Mutating a minibinder against an OmpA-like domain

The binder covers one face of an OmpA-like domain-containing protein from Acetobacteraceae: the exposed side of a helix, the loop leading into it, and a short neighbouring strand. The surface is largely hydrophobic in the middle and polar at its edges.

Target sequence: MLRRSALAAPLSLLALAACRSPGGEARARQQRPLPVVFFTDDSAAMGPEARAVIAEAAESARARPGVPVAVRGFTAPEGNPSPGFSRALSEARARNVADALAAGGVQRDRIRIQPRGNVPFEMMPVESRRVEIHVGG

Starting binder, 85 residues: MSLDEIIELMKEMNKKNKKSFLDIFKVYQRQDPSLKGLSVEEKYVRIFIDANGIPELSEEEIDELVERGKEEVFTDELIEELEKD

All structures and changes in binding described here are computational predictions, with no measurement to confirm them.

The binder's first helix supplies most of the contacts, running from target Asp42 and Phe85 to target Arg95 and Asp99. Binder Ala51 and Asn52, in the second helix, also meet target Phe85. Mutations are always in the binder. Each variant is built on and compared with the reference, the best design so far, which is initially the starting binder.

The first variant combines Asn17Arg and Ser20Phe. Asn17 hydrogen bonds to the backbone of target Gly79 and rests on Phe85. Ser20 hydrogen bonds to target Asp42 and Ser43 while nestling against Phe85 and Leu89. The variant ranks far lower and has no reliable bound pose. A phenyl ring probably overfills the serine's space, though the arginine may contribute.

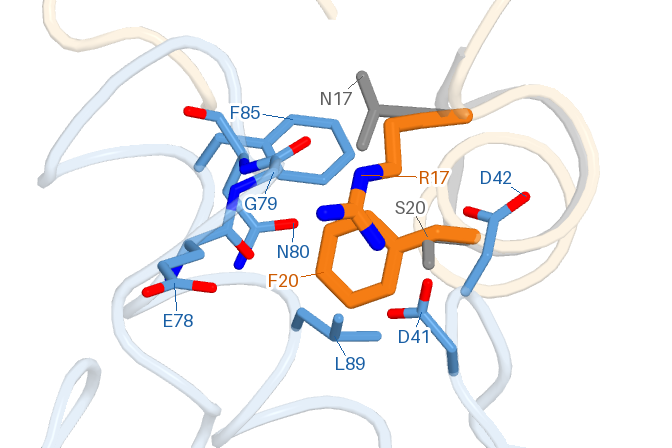
Ser20Phe and Asn17Arg laid onto the reference pose near target Asp42, Gly79, Phe85 and Leu89, with old side chains gray, new ones orange and target residues blue. These views use one predicted model apiece and draw its polar contacts as dashes; the description keeps to bonds found in a majority of the models.

Ile24Gln comes with Ala51Arg. Ile24 sits on target Phe85, Ala88 and Leu89, and Ala51 makes a backbone-to-backbone hydrogen bond with Phe85. The predicted effect is strongly negative, and the binder's placement becomes uncertain. Burying a polar amide in a hydrophobic patch is a plausible cost, but the arginine's share is unknown.

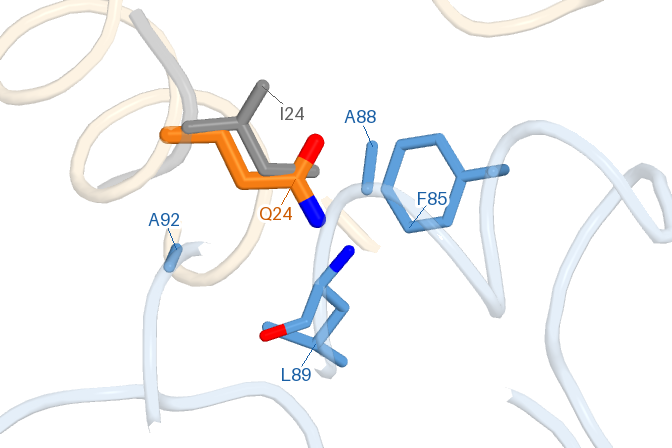
Ile24Gln laid onto the reference pose, with target Phe85, Ala88 and Leu89.

Met13Tyr changes a first-helix residue that leans on target Phe85. The modelled interaction gets much weaker, with no trustworthy pose. A rigid aromatic ring may not fit where methionine does.

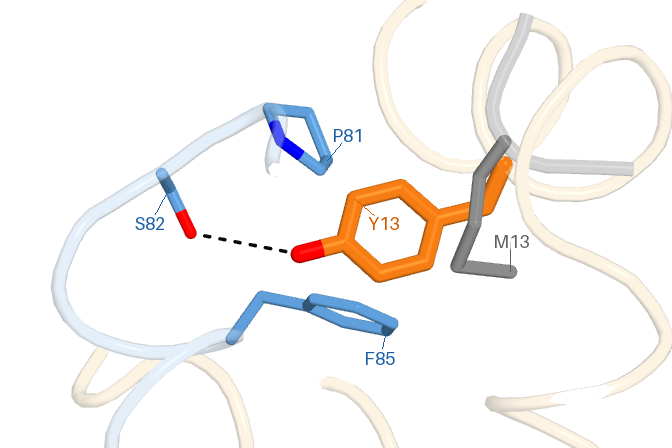
Met13Tyr beside target Pro81, Ser82 and Phe85.

Val27Tyr replaces the side chain lying against Ala92 and Arg95 of the target helix. This variant ranks far below the reference and does not dock convincingly. Tyrosine is probably too large for the gap between the helices.

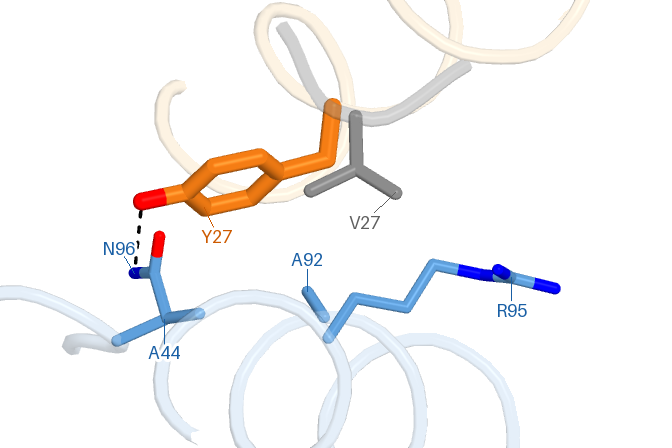
Val27Tyr with target Ala92, Arg95 and Asn96.

Ile24Thr and Gln31Leu alter the contact with target Phe85, Ala88 and Leu89 and a hydrogen bond to target Arg95, respectively. The predicted effect is large and negative, leaving no dependable pose. Threonine offers less hydrophobic surface and leucine's side chain cannot hydrogen bond, so either could be responsible.

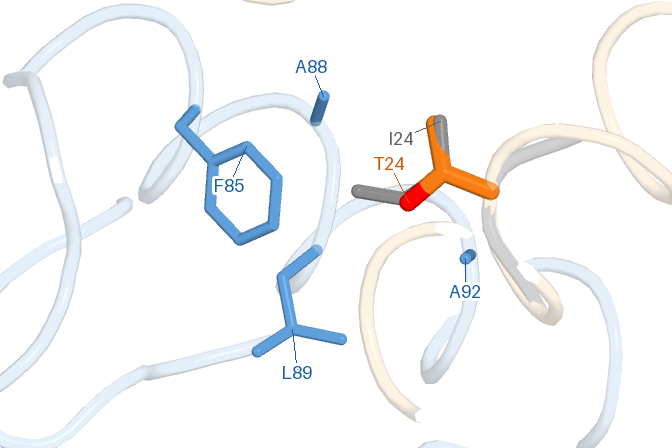
Ile24Thr laid onto the reference pose, facing target Phe85, Ala88 and Leu89.

Val27Ile is paired with Arg30Ser. Val27 touches target Ala92 and Arg95, while Arg30 hydrogen bonds to target Asn96 and forms a salt bridge with Asp99. The pair ranks much lower, and its binding geometry is unresolved. Serine has neither arginine's reach nor its charge, a likely cost, although isoleucine may also crowd the helix.

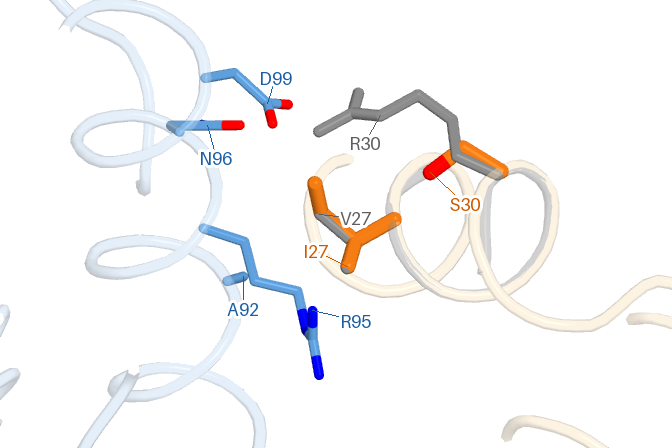
Val27Ile and Arg30Ser opposite target Ala92, Arg95, Asn96 and Asp99.

Next are Ile24Val and Asn52Lys. Ile24 covers the hydrophobic patch around target Leu89, and Asn52 hydrogen bonds to target Ser82 and touches Phe85. The modelled interaction gets far weaker, and the binder adopts a different pose. Val24 keeps target Phe85 and Leu89 but misses Ala88, while Lys52 forms a salt bridge with target Asp42. That charge pair apparently cannot make up for the disturbed fit.

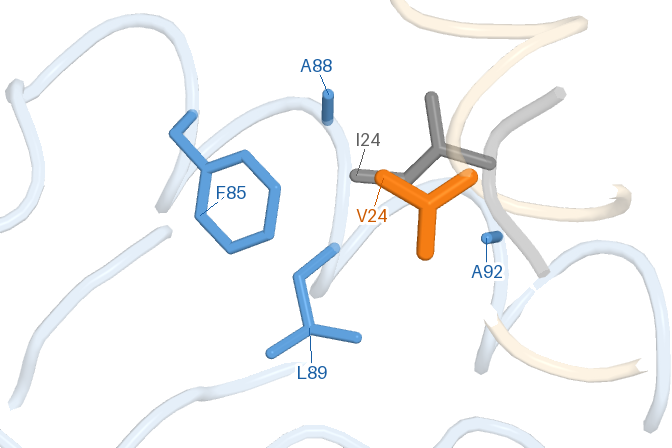
Ile24Val with target Phe85, Ala88 and Leu89.

Met13Ile accompanies Lys19Asn. Met13 contacts target Phe85, and Lys19 lies against target Asp42, hydrogen bonding to it through the binder backbone. The variant ranks higher and becomes the reference. Ile13 reaches target Pro81 as well as Phe85, and Asn19 hydrogen bonds to Asp42 with its side chain, although binder Asn52 loses its hold on Ser82 and Phe85. Wider hydrophobic coverage or the new hydrogen bond could explain the gain.

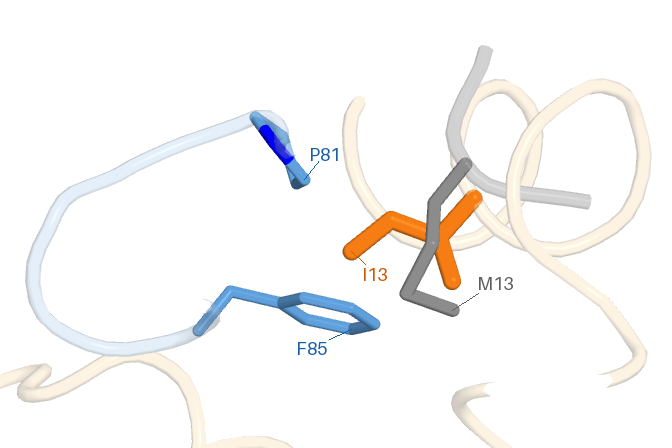
Met13Ile beside target Pro81 and Phe85.

Asn17His changes the residue that hydrogen bonds to target Gly79 and touches Phe85. The predicted effect is positive, and the mutation is carried forward. His17 rests on target Pro81 and Phe85, without the Gly79 bond in this model, and binder Tyr28 gains contact with target Ala88. The flat imidazole plausibly covers the two target rings better than an amide does.

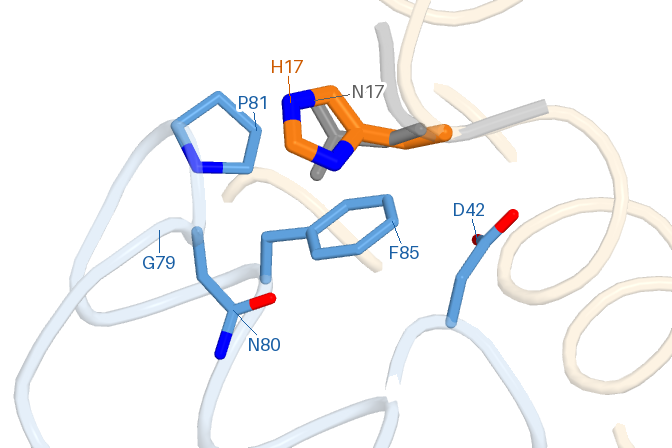
Asn17His among target Gly79, Pro81 and Phe85.

Ile13Val is combined with Tyr28Leu. Ile13 spans target Pro81 and Phe85; Tyr28 lies on target Ala88 and Glu91 and hydrogen bonds to the latter. The modelled interaction gets much weaker. Val13 retains only Pro81, Leu28 merely grazes Glu91, and binder Ser20 loses its bond to target Ser43. Both smaller side chains give up contact, so both may matter.

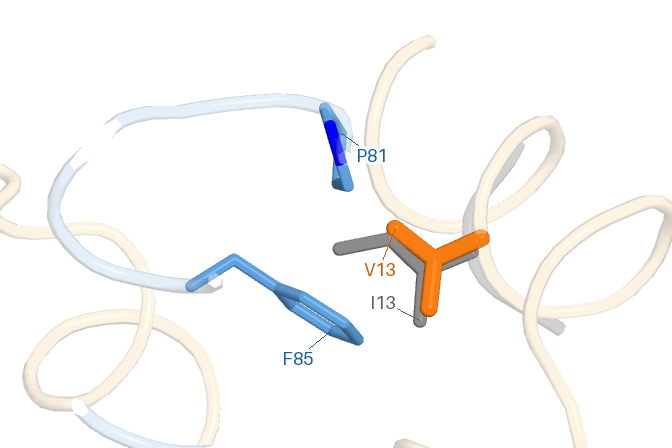
Ile13Val with target Pro81 and Phe85.

Leu9Glu and Ala51Lys change a residue that just brushes target Pro81 and the one whose backbone bonds to target Phe85. Together they rank far lower. Glu9 makes no lasting target contact, while Lys51 keeps the backbone bond and adds contact with target Ala88. These contacts do not explain so large a drop.

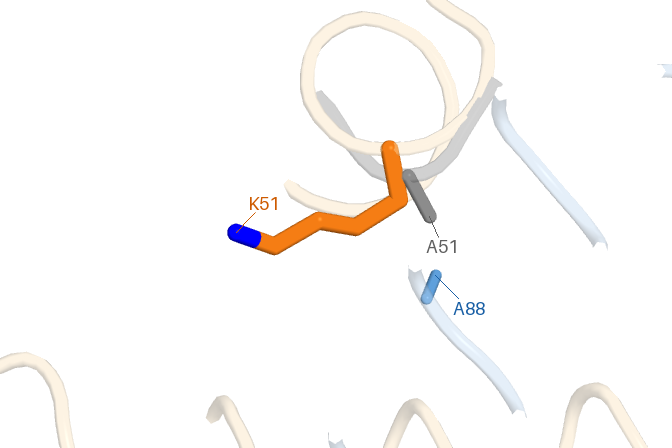
Ala51Lys next to target Ala88.

Ser20Lys and Phe21Leu alter adjacent residues that both touch target Phe85, with Ser20 also bonding to Asp42 and Ser43. The predicted effect is heavily negative, and no credible pose emerges. Lysine may be too long despite the nearby acid, and leucine gives up an aromatic contact.

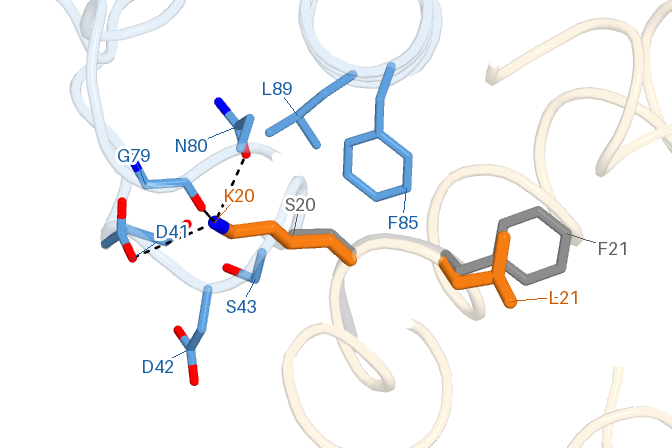
Ser20Lys and Phe21Leu near target Asp42, Ser43, Phe85 and Leu89.

Asn19Tyr and Ser20Tyr replace neighbours that each hydrogen bond to target Asp42. The variant ranks far lower, with its position on the target undetermined. The bulky rings probably keep the binder backbone from approaching this loop.

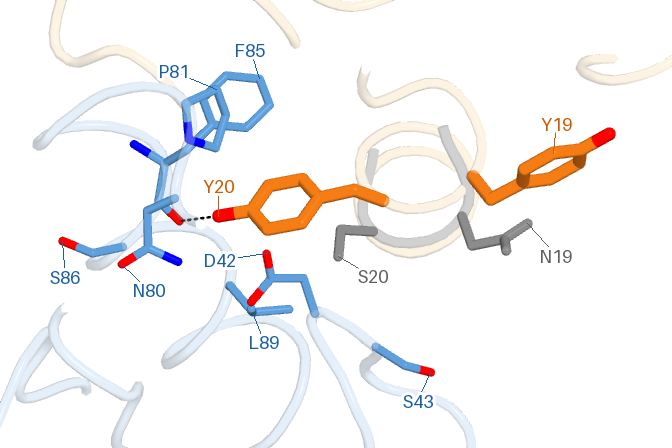
Ser20Tyr and Asn19Tyr around target Asp42, Phe85 and Leu89.

Asp23Thr changes a residue that lies against target Ala44 in the strand and hydrogen bonds to its backbone. The modelled interaction gets weaker. Thr23 touches target Leu89 instead, and binder His17 gains contact with Gly79, but binder Ser20 loses its backbone bond to Asp42 and its bond to Ser43. Aspartate seems to help anchor this whole stretch.

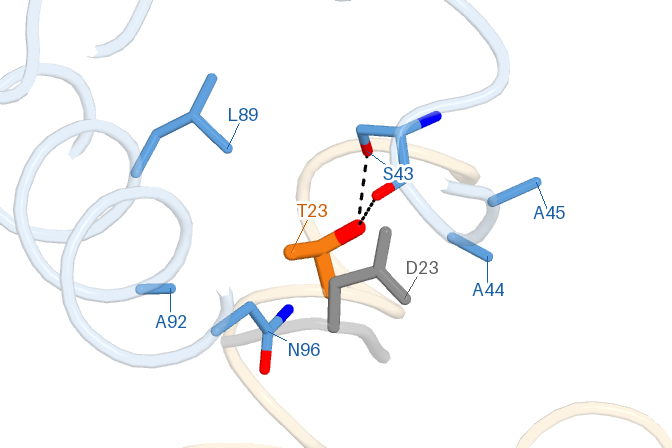
Asp23Thr with target Ser43, Ala44 and Leu89.

Ser20Thr comes with Asn52Ser. Ser20 is tucked against target Asp42, Phe85 and Leu89, whereas Asn52 now only skims target Pro81, Ser82, Gly84 and Phe85. The predicted effect is sharply negative, without a well-defined pose. Since Asn52 makes so little contact, threonine's extra methyl group is the likelier cause, though it is not tested alone.

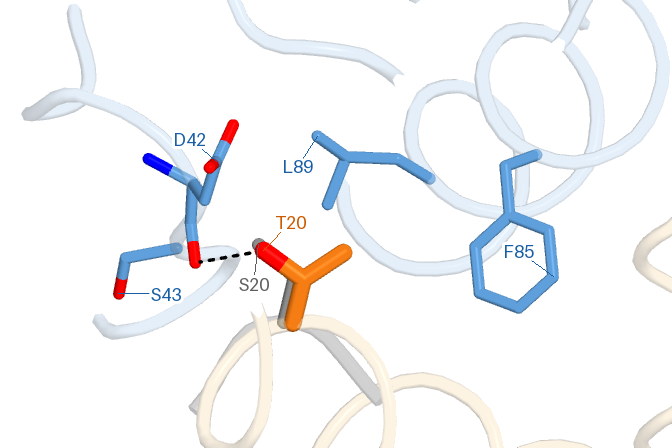
Ser20Thr among target Asp42, Ser43, Phe85 and Leu89.

Val27Ala trims the side chain facing target Ala92 and Arg95. It ranks far below the reference. Ala27 touches only Ala92, and binder Tyr28 loses its contact with target Ala88 and its bond to Glu91. With tyrosine also faring poorly, this site appears to need an intermediate size.

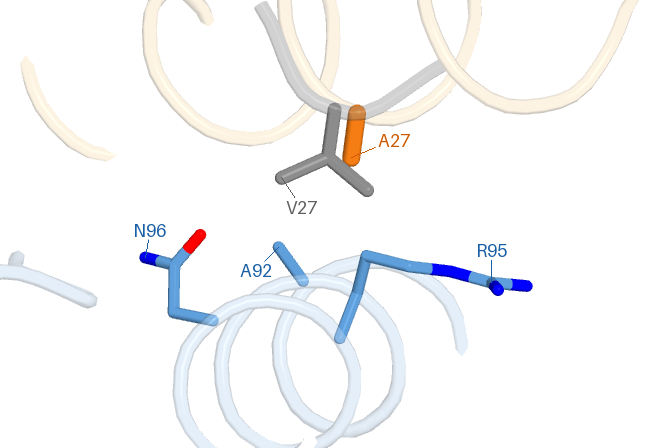
Val27Ala opposite target Ala92, Arg95 and Asn96.

Ser20Ala is paired with Gly53Glu. Ser20's hydroxyl bonds to target Asp42 and Ser43, while Gly53, in the loop after the binder's second helix, has no persistent target contact. The modelled interaction gets stronger, and both mutations enter the reference. Ala20 gives up the hydroxyl bonds but makes backbone bonds to Asp42 and still touches Phe85 and Leu89. Glu53 lies against target Gly84 and forms a salt bridge with Arg87, and binder Asn52 regains contact with Phe85. Small size seems to matter more than the hydroxyl at position 20, and the salt bridge may help, but their contributions cannot be separated.

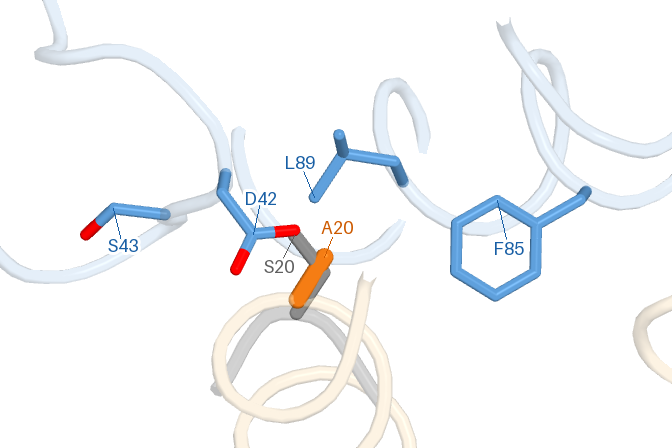
Ser20Ala with target Asp42, Ser43, Phe85 and Leu89.

Ala20Lys and Asp23Glu lengthen the residues that hydrogen bond to target Asp42 and Ala44, respectively. The variant ranks much lower. Lys20 forms a salt bridge with target Asp41 and bonds to Gly79 and Asn80, but the backbone bonds from this position to Asp42 disappear. Glu23 touches target Ser43 and Ala44 without a hydrogen bond. Binder His17 leaves Phe85, Asn19 switches from backbone to side chain in bonding Asp42, and Asn52 loses its bond to Ser82. The longer side chains probably disrupt a close fit that their new contacts cannot replace.

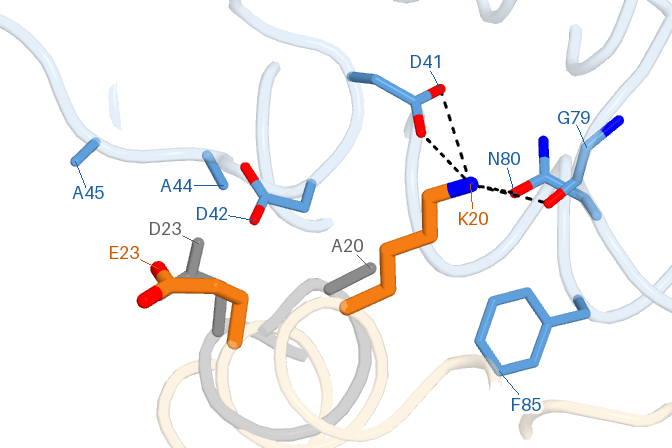
Ala20Lys and Asp23Glu near target Asp41, Asp42, Ala44, Gly79 and Asn80.

The best design overall carries Met13Ile, Asn17His, Lys19Asn, Ser20Ala and Gly53Glu. It ranks far higher than the starting binder and has a confidently predicted interface, in which His17 also hydrogen bonds to the backbone of target Gly79.

Final binder: MSLDEIIELMKEINKKHKNAFLDIFKVYQRQDPSLKGLSVEEKYVRIFIDANEIPELSEEEIDELVERGKEEVFTDELIEELEKD

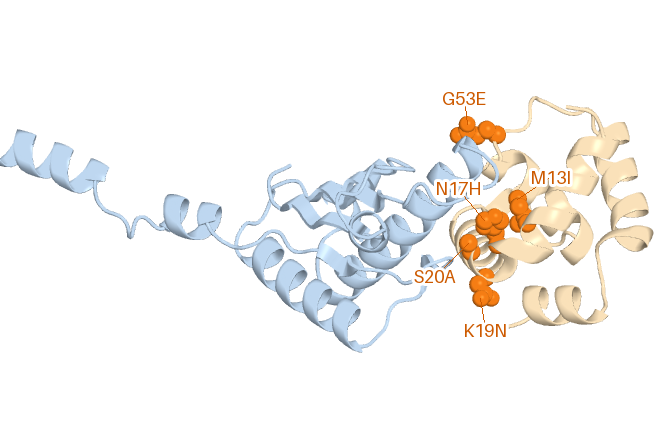
The final complex, with the target pale blue, the binder pale orange and side chains that differ from the start as orange spheres.

For this target, the predictions favor close packing around its Phe85. Binder Ile13 and His17 cover that ring and target Pro81, Phe21 adds an aromatic contact, and Ile24 extends the hydrophobic cover to target Ala88 and Leu89. Binder position 20 suits alanine or serine, leaving the backbone at 19 and 20 close to target Asp42, and position 27 suits valine against target Ala92 and Arg95.

Around this core, the favored design has polar partners of matching reach: binder Asp23 for the backbone of target Ala44, Arg30 for Asn96 and Asp99, Gln31 for Arg95, Asn52 for Ser82 and Glu53 for Arg87, with the backbone of binder Ala51 bonded to target Phe85. Single mutations directly support the choices at binder positions 17, 23 and 27 and argue against tyrosine at 13; the rest depends on paired changes and modelled contacts. The predictions advise against anything larger than serine at 20, smaller or more polar residues at 24, tyrosine or alanine at 27, and salt bridges gained at the expense of the close fit.